The target was the flagellar export chaperone FliS from Quadrisphaera.

Target sequence: MRARFLQDGAAGASPQVMLLRLFDRLLADLARGAAGLRAGEREASHKALMNAQSILNALTVALDGSDWEAADNLRALYAFLLTELAQANVKQDAERVDACFAVVEPLRDAWNQAASSLVLPHTETSVQRSLPMGGMTA

Starting binder sequence: LSPRVEAALAHAPPEVRERLEAFLELGRAAANPDTPEDLRTQRAFLRAFDEFANNPRFLRERGEILLSDDYKDSEDARLFRELMASL

The predicted pose of the binder on its target:
Amino acid sequence: MRARFLQDGAAGASPQVMLLRLFDRLLADLARGAAGLRAGEREASHKALMNAQSILNALTVALDGSDWEAADNLRALYAFLLTELAQANVKQDAERVDACFAVVEPLRDAWNQAASSLVLPHTETSVQRSLPMGGMTA
Amino acid sequence: LSPRVEAALAHAPPEVRERLEAFLELGRAAANPDTPEDLRTQRAFLRAFDEFANNPRFLRERGEILLSDDYKDSEDARLFRELMASL
Repeated sequence: MRARFLQDGAAGASPQVMLLRLFDRLLADLARGAAGLRAGEREASHKALMNAQSILNALTVALDGSDWEAADNLRALYAFLLTELAQANVKQDAERVDACFAVVEPLRDAWNQAASSLVLPHTETSVQRSLPMGGMTA
Repeated sequence: LSPRVEAALAHAPPEVRERLEAFLELGRAAANPDTPEDLRTQRAFLRAFDEFANNPRFLRERGEILLSDDYKDSEDARLFRELMASL
């Protein structure tokens, strides 16, 4: 449910929202992959895990050129996840996919919780806060 | 870290756990700043979020994923097309 994004009107198409939705998609593909492995549905699990790897590759690309020190932490985490998903597919190891899910979920939550403060009325957190008359009327 | 994350990292190099813990602490500070240093962390964290979300190569890679057969009819693909039309 993305009711918060609907409240903002345009938030559903912003680059920031799309990044968060991509994390949600990654989590969904990991869950589908694990379920498929447990059900012995190799083709479905393979497809879900390949989609998850594609998302992780795109997330890695998002870090290109960043001078933020924590970007190196994210690069290492994404590389680890990519390796783990490849191993999970080769070994048909659903628990390894669950482990990847457990690592991704708090990463997604960290972005989501911090991004919520961007929308909140913290007087010094956003450039858009310069419009005390509601911003939407202009 | 949760027991599930602890189990997930049991066979991982120790560096992976350390990097995850470091990132999550930045996220905690960004979401719930308690000190002036936390506020600086919040600003850097959110600036990076904006930078990653707007990275042109990332937008291109995301388009390749979302316009693929698996996703092209999804709500995410529709939102992506709206975003690209606004740029």

All structures and binding outcomes were computed, and none was measured experimentally.

## Variant 1

H11N+G27Y+R62N+L79Y left predicted binding about level with the parent, the starting binder. In helix 5, binder Tyr79 kept target Met18 and Arg21 and added a hydrogen bond to the Ser14 backbone. Binder Tyr27 and Asn62 hydrogen-bonded to target Gln113 and Arg25, respectively. These additions brought no net benefit, and the parent was retained.

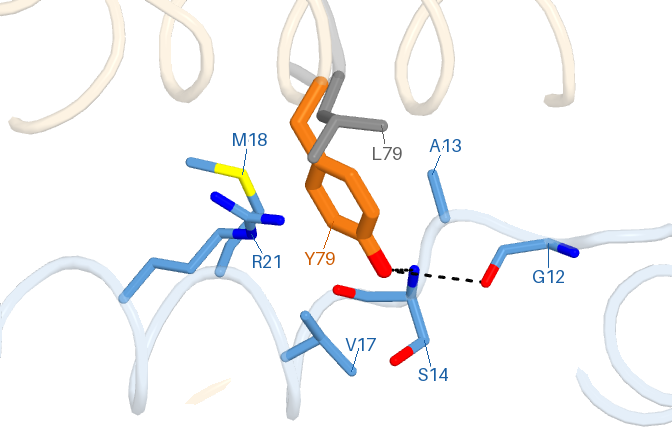
L79Y is shown with the old side chain gray, the new one orange and target residues, including Ser14, Met18 and Arg21, blue. Only one of the repeated predictions is pictured each time, with dashes for its possible hydrogen bonds; the text goes by what most predictions agree on, which may be fewer bonds.

## Variant 2

F23Y+F49V came out behind in the prediction. In helix 2, binder Tyr23 stayed among target Trp68, Leu74 and Leu107 and hydrogen-bonded to Trp111. In helix 3, the smaller Val49 lost target Leu19, Leu20 and Ala115. Either a hydroxyl in hydrophobic surroundings or the reduced nonpolar contact may have been costly.

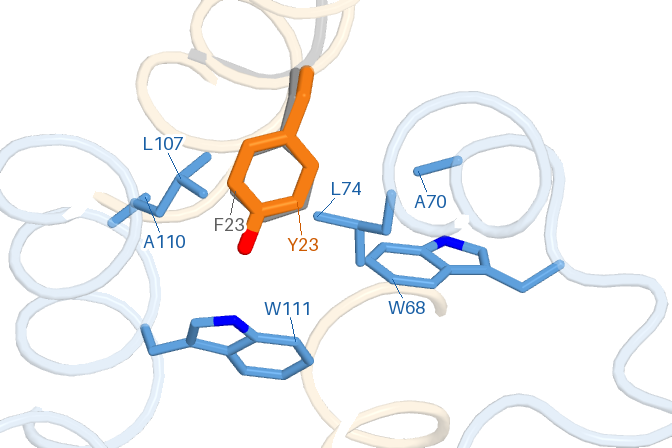
F23Y is shown among target Trp68, Leu74, Leu107 and Trp111.

## Variant 3

With A53V+L66I+D70E, computed binding went down. Binder Val53 met the same target residues as alanine (Pro15, Gln16 and Leu19), possibly crowding them. In a binder loop, the longer Glu70 kept the salt bridge to target Lys47 and added one to Arg32, but approached the like-charged Asp29.

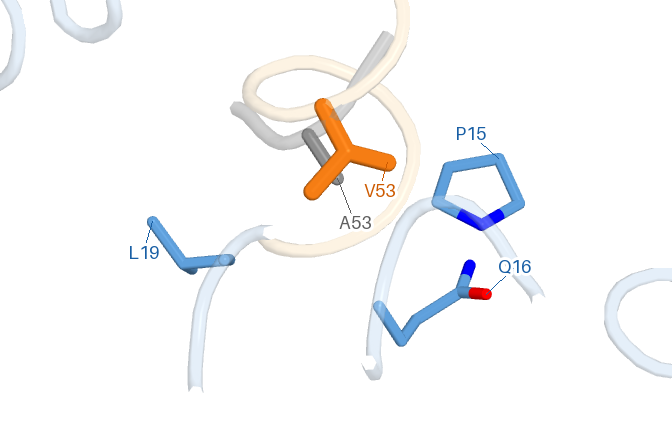
A53V is shown beside target Pro15, Gln16 and Leu19.

## Variant 4

R4V+L46F+F58L+L79M was a poorer predicted binder. In helix 4, Leu58 no longer reached target Leu19 and Leu22 as phenylalanine had, and binder Val4 gave up a salt bridge to target Glu105. Either loss could have contributed, whereas the other mutated positions kept their partners.

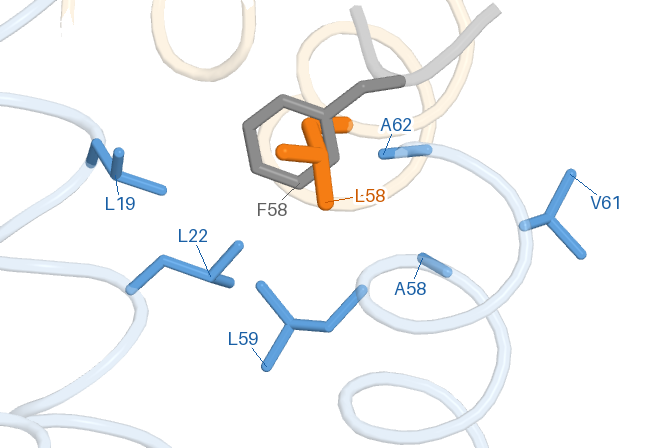
F58L is shown with target Leu19, Leu22, Ala58 and Ala62.

## Variant 5

V16L+R28A+F49P+F52M was predicted to diminish binding. Binder Leu16 gained target Ala76 and Leu77, but binder Met52 lost target Leu63, Ser66 and Trp68. Proline lacks a backbone amide hydrogen, so Pro49 may also have destabilized binder helix 3.

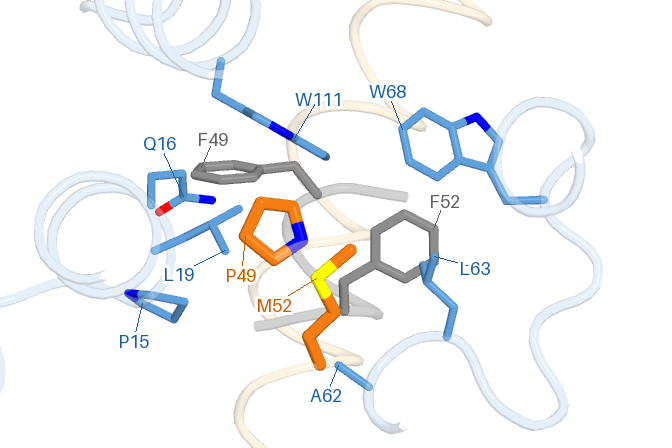
F49P+F52M is shown near target Gln16, Leu19, Trp68 and Trp111.

## Variant 6

F52I+F58V made little difference to computed binding and was not kept. Binder Ile52 exchanged target Ser66 and Trp68 for Leu19, while binder Val58 only grazed the hydrophobic patch that phenylalanine had covered. Neither aromatic ring appeared indispensable.

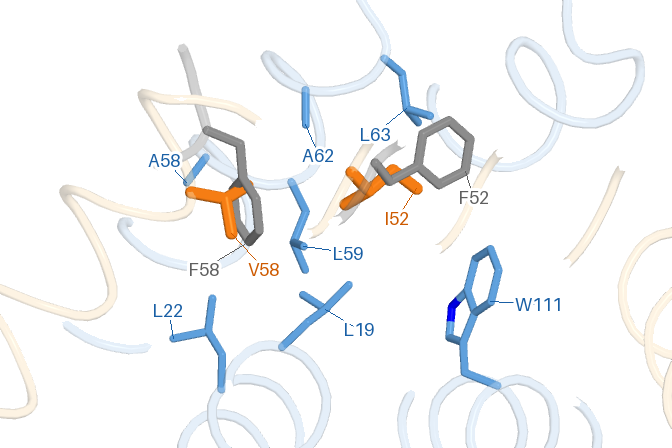
F52I+F58V is shown with target Leu19, Leu22, Ala62 and Trp111.

## Variant 7

V5T+F52Q came out ahead in the prediction and became the parent. In helix 1, Thr5 preserved valine's branched shape and contact with target Ala102 while adding a hydrogen bond to that residue's backbone. Binder Gln52 retained target Ala62, Leu63 and Trp111 but lost Ser66 and Trp68. The new hydrogen bond may have helped, although neither mutation was tested alone.

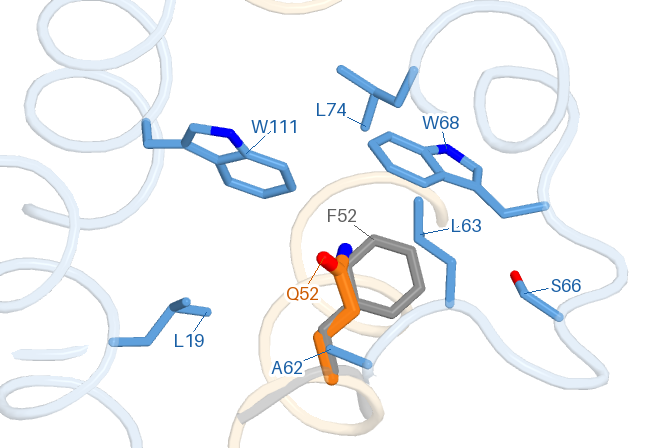
F52Q is shown among target Ala62, Leu63, Trp68 and Trp111.

## Variant 8

V16I+F49I+E61A+L79E was predicted to bind better and was carried forward. Binder Ile16 remained against target Phe80, and binder Ile49 kept target Gln16, Trp111 and Ala115 but lost Leu19, Leu20 and Leu118. Binder Ala61 and Glu79 also touched less of the target than their predecessors. These contacts did not explain the improvement.

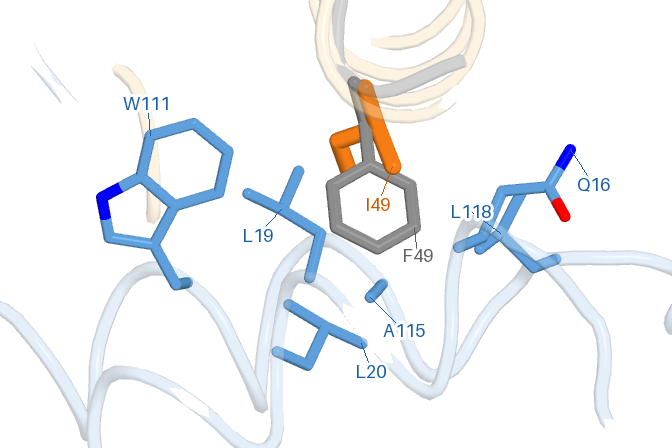
F49I is shown beside target Gln16, Leu19, Trp111 and Ala115.

## Variant 9

For A12G+R19L+Q42T+E75R, computed binding went down sharply. Leu19 in binder helix 2 could not reproduce arginine's hydrogen bond to target Asn73, and the shorter binder Thr42 lost one to target Ser117. Binder Gly12 scarcely reached target Phe80, while binder Arg75 brought positive charge near target Arg21. Several penalties may have accumulated.

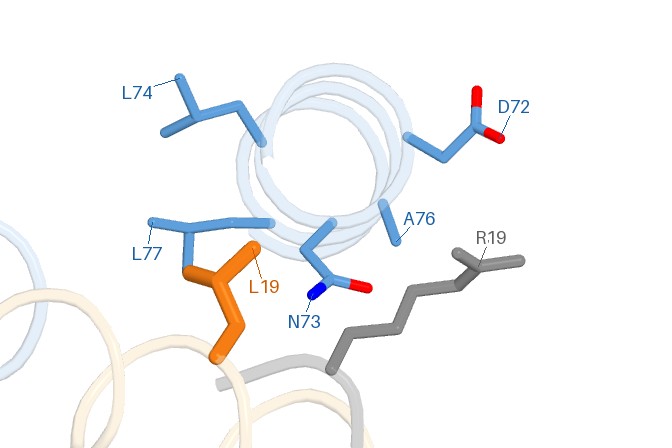
R19L is shown with target Asn73, Ala76 and Leu77.

## Variant 10

R4V+I16W+F23V was a far poorer predicted binder. Binder Phe23 had spanned a broad hydrophobic site on the target; valine kept Leu74 and Leu107 there but lost Trp68, Ala70, Ala110 and Trp111. Underfilling this site was a plausible cause, although the bulky binder Trp16, newly against target Ala76 and Leu77, could also have contributed.

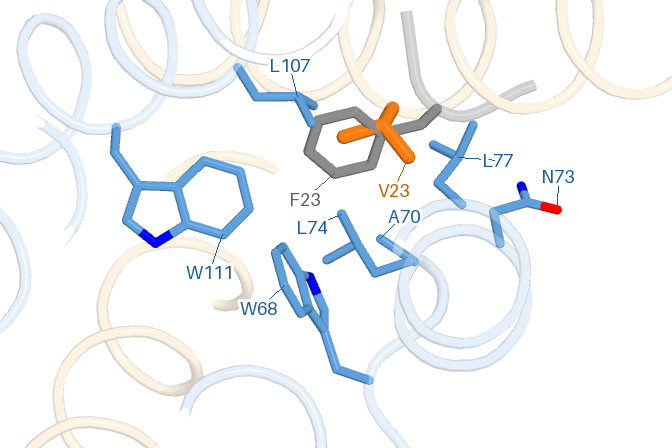
F23V is shown among target Trp68, Leu74, Leu107 and Trp111.

## Variant 11

F23Y+D70P was predicted to bind worse. Binder Tyr23 kept all of phenylalanine's partners, while binder Pro70 lost the salt bridge to target Lys47 and contact with Asn51. Tyrosine had now accompanied a decline twice, consistent with a cost for burying its hydroxyl, but the lost charge was an equally reasonable explanation here.

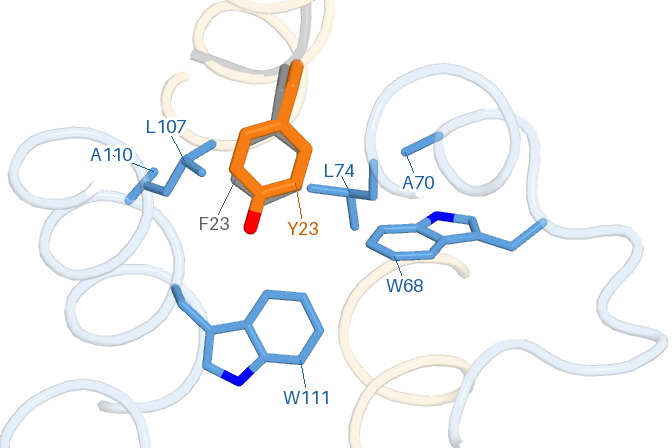
F23Y is shown with target Trp68, Ala70, Ala110 and Trp111.

## Variant 12

F45M+A48L+E75G fell behind the parent in the prediction. In helix 3, Met45 retained target Trp68, Trp111 and Ala114, and the larger binder Leu48 reached target Trp111 as well as Trp68. However, binder Phe23 lost target Trp68, suggesting disturbed packing around that tryptophan. Gly75 made no lasting target contact but may have loosened binder helix 5.

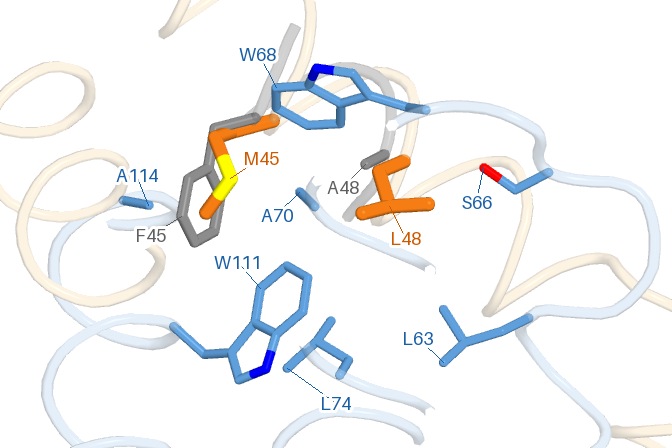
F45M+A48L is shown near target Trp68, Trp111 and Ala114.

## Variant 13

R62L+E64R+E79L was predicted to boost binding and became the parent. In helix 4, Leu62 replaced a charged side chain against target Met18 and Leu22, plausibly a better match for those nonpolar residues. Restored binder Leu79 contacted target Ala13, Met18 and Arg21, where glutamate had only brushed Arg21. Binder Arg64 had no persistent target partner. The individual contributions were not separated.

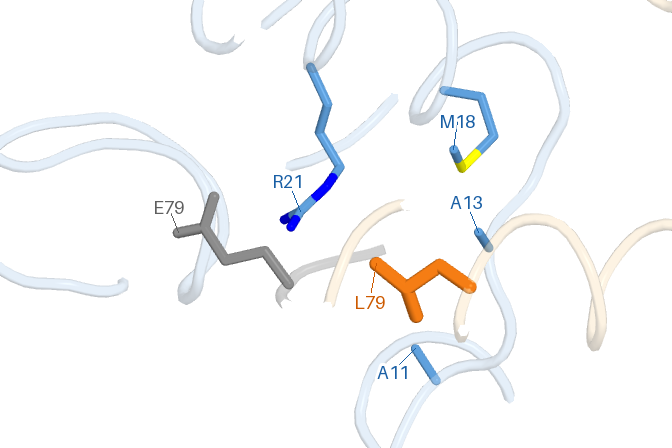
E79L is shown near target Ala13, Met18 and Arg21, with the old binder superimposed on the new pose.

## Variant 14

Computed binding went down with R4M+D70K+F80L. Charge reversal at binder position 70 removed the salt bridge to target Lys47 and the hydrogen bond to Asn51, and placed lysine near target Arg32. This probably outweighed the closer contact of binder Leu80 with target Met18.

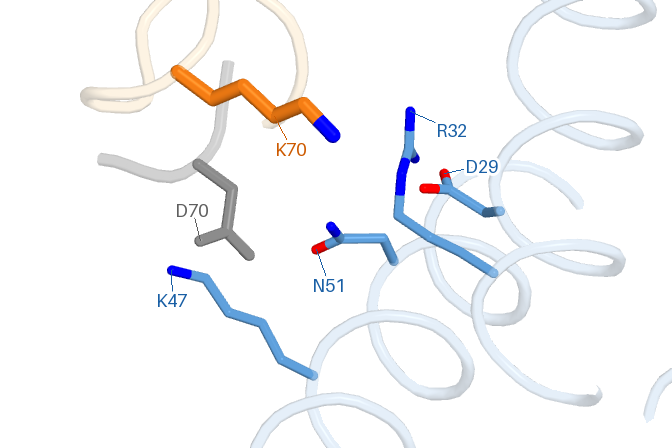
D70K is shown with target Asp29, Arg32, Lys47 and Asn51.

## Variant 15

A53V+D76A came out far behind in the prediction. In helix 5, Ala76 lost aspartate's salt bridges to target Arg21 and Arg25. Binder Val53 kept target Pro15 but lost Gln16 and Leu19, again suggesting little room for a branched side chain. Both changes may have mattered.

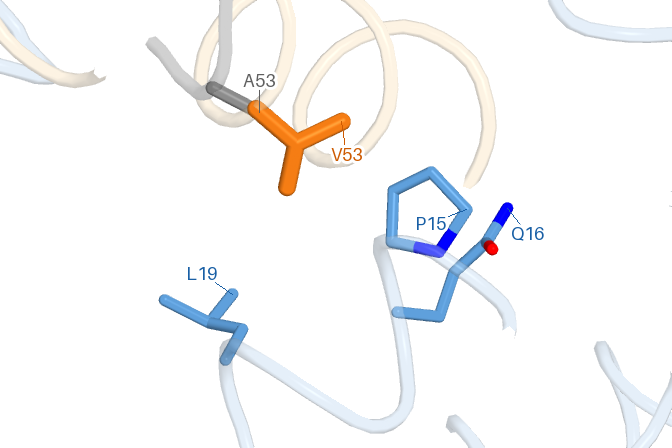
A53V is shown against target Pro15, Gln16 and Leu19.

## Variant 16

L20K+I49F+I65W+L79I gave a poorer predicted binder. In helix 2, Lys20 exchanged target Leu107 for Leu77 and Val103, bringing a charge into nonpolar surroundings. That may have outweighed the wider contacts of binder Phe49, which regained target Leu19 and Leu20, and binder Trp65, which added target Leu22, Arg25 and Asn51.

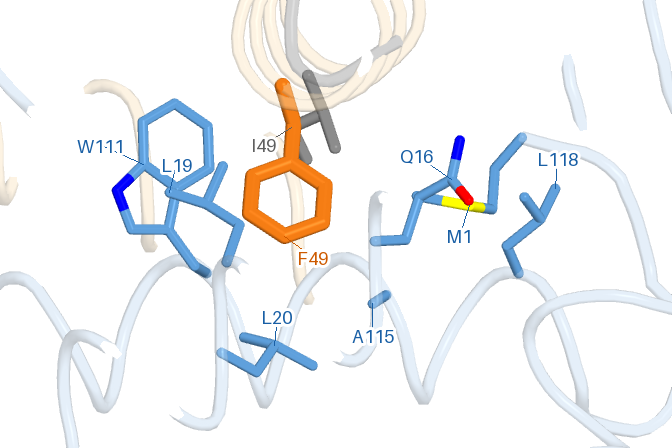
I49F is shown beside target Gln16, Leu19, Leu20 and Trp111.

## Final design and target preferences

Variant 13 was the best overall and was predicted to bind far better than the starting binder. It carried V5T+V16I+F49I+F52Q+E61A+R62L+E64R, with position 79 returned to leucine.

Final binder sequence: LSPRTEAALAHAPPEIRERLEAFLELGRAAANPDTPEDLRTQRAFLRAIDEQANNPRFLRALGRILLSDDYKDSEDARLFRELMASL

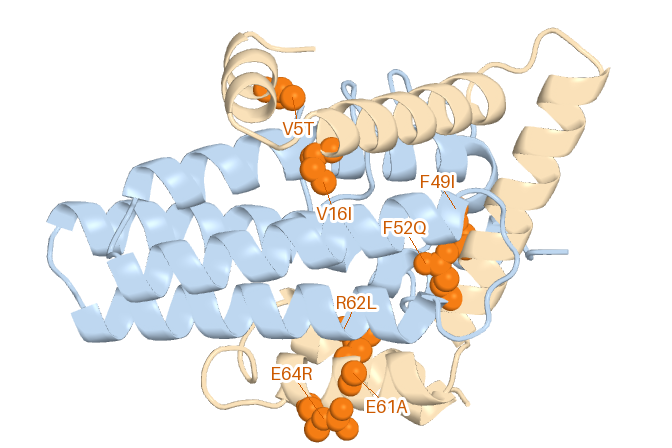
The final complex is shown with the target pale blue, the binder pale orange and side chains that differ from the start as orange spheres.

Because mutations were always combined, preferences at single positions remained inferences. The predictions favored a hydrophobic center, with binder Leu20, Phe23 and Phe45 covering the target surface around Trp68, Leu107 and Trp111, and a small Ala53 beside target Pro15. The best design also placed binder Leu62 and Leu79 against target Met18. Aromatic rings were dispensable at binder positions 49, 52 and 58, and broader contact alone did not reliably help.

Around this center, the predictions favored binder Asp70 facing target Lys47 and binder Asp76 facing target Arg21 and Arg25, together with hydrogen bonds from binder Thr5 and Arg19 to target Ala102 and Asn73, respectively. They disfavored variants that replaced those aspartates or Arg19, shrank or hydroxylated Phe23, enlarged Ala53, put a charge at position 20 or introduced proline into helix 3 of the binder.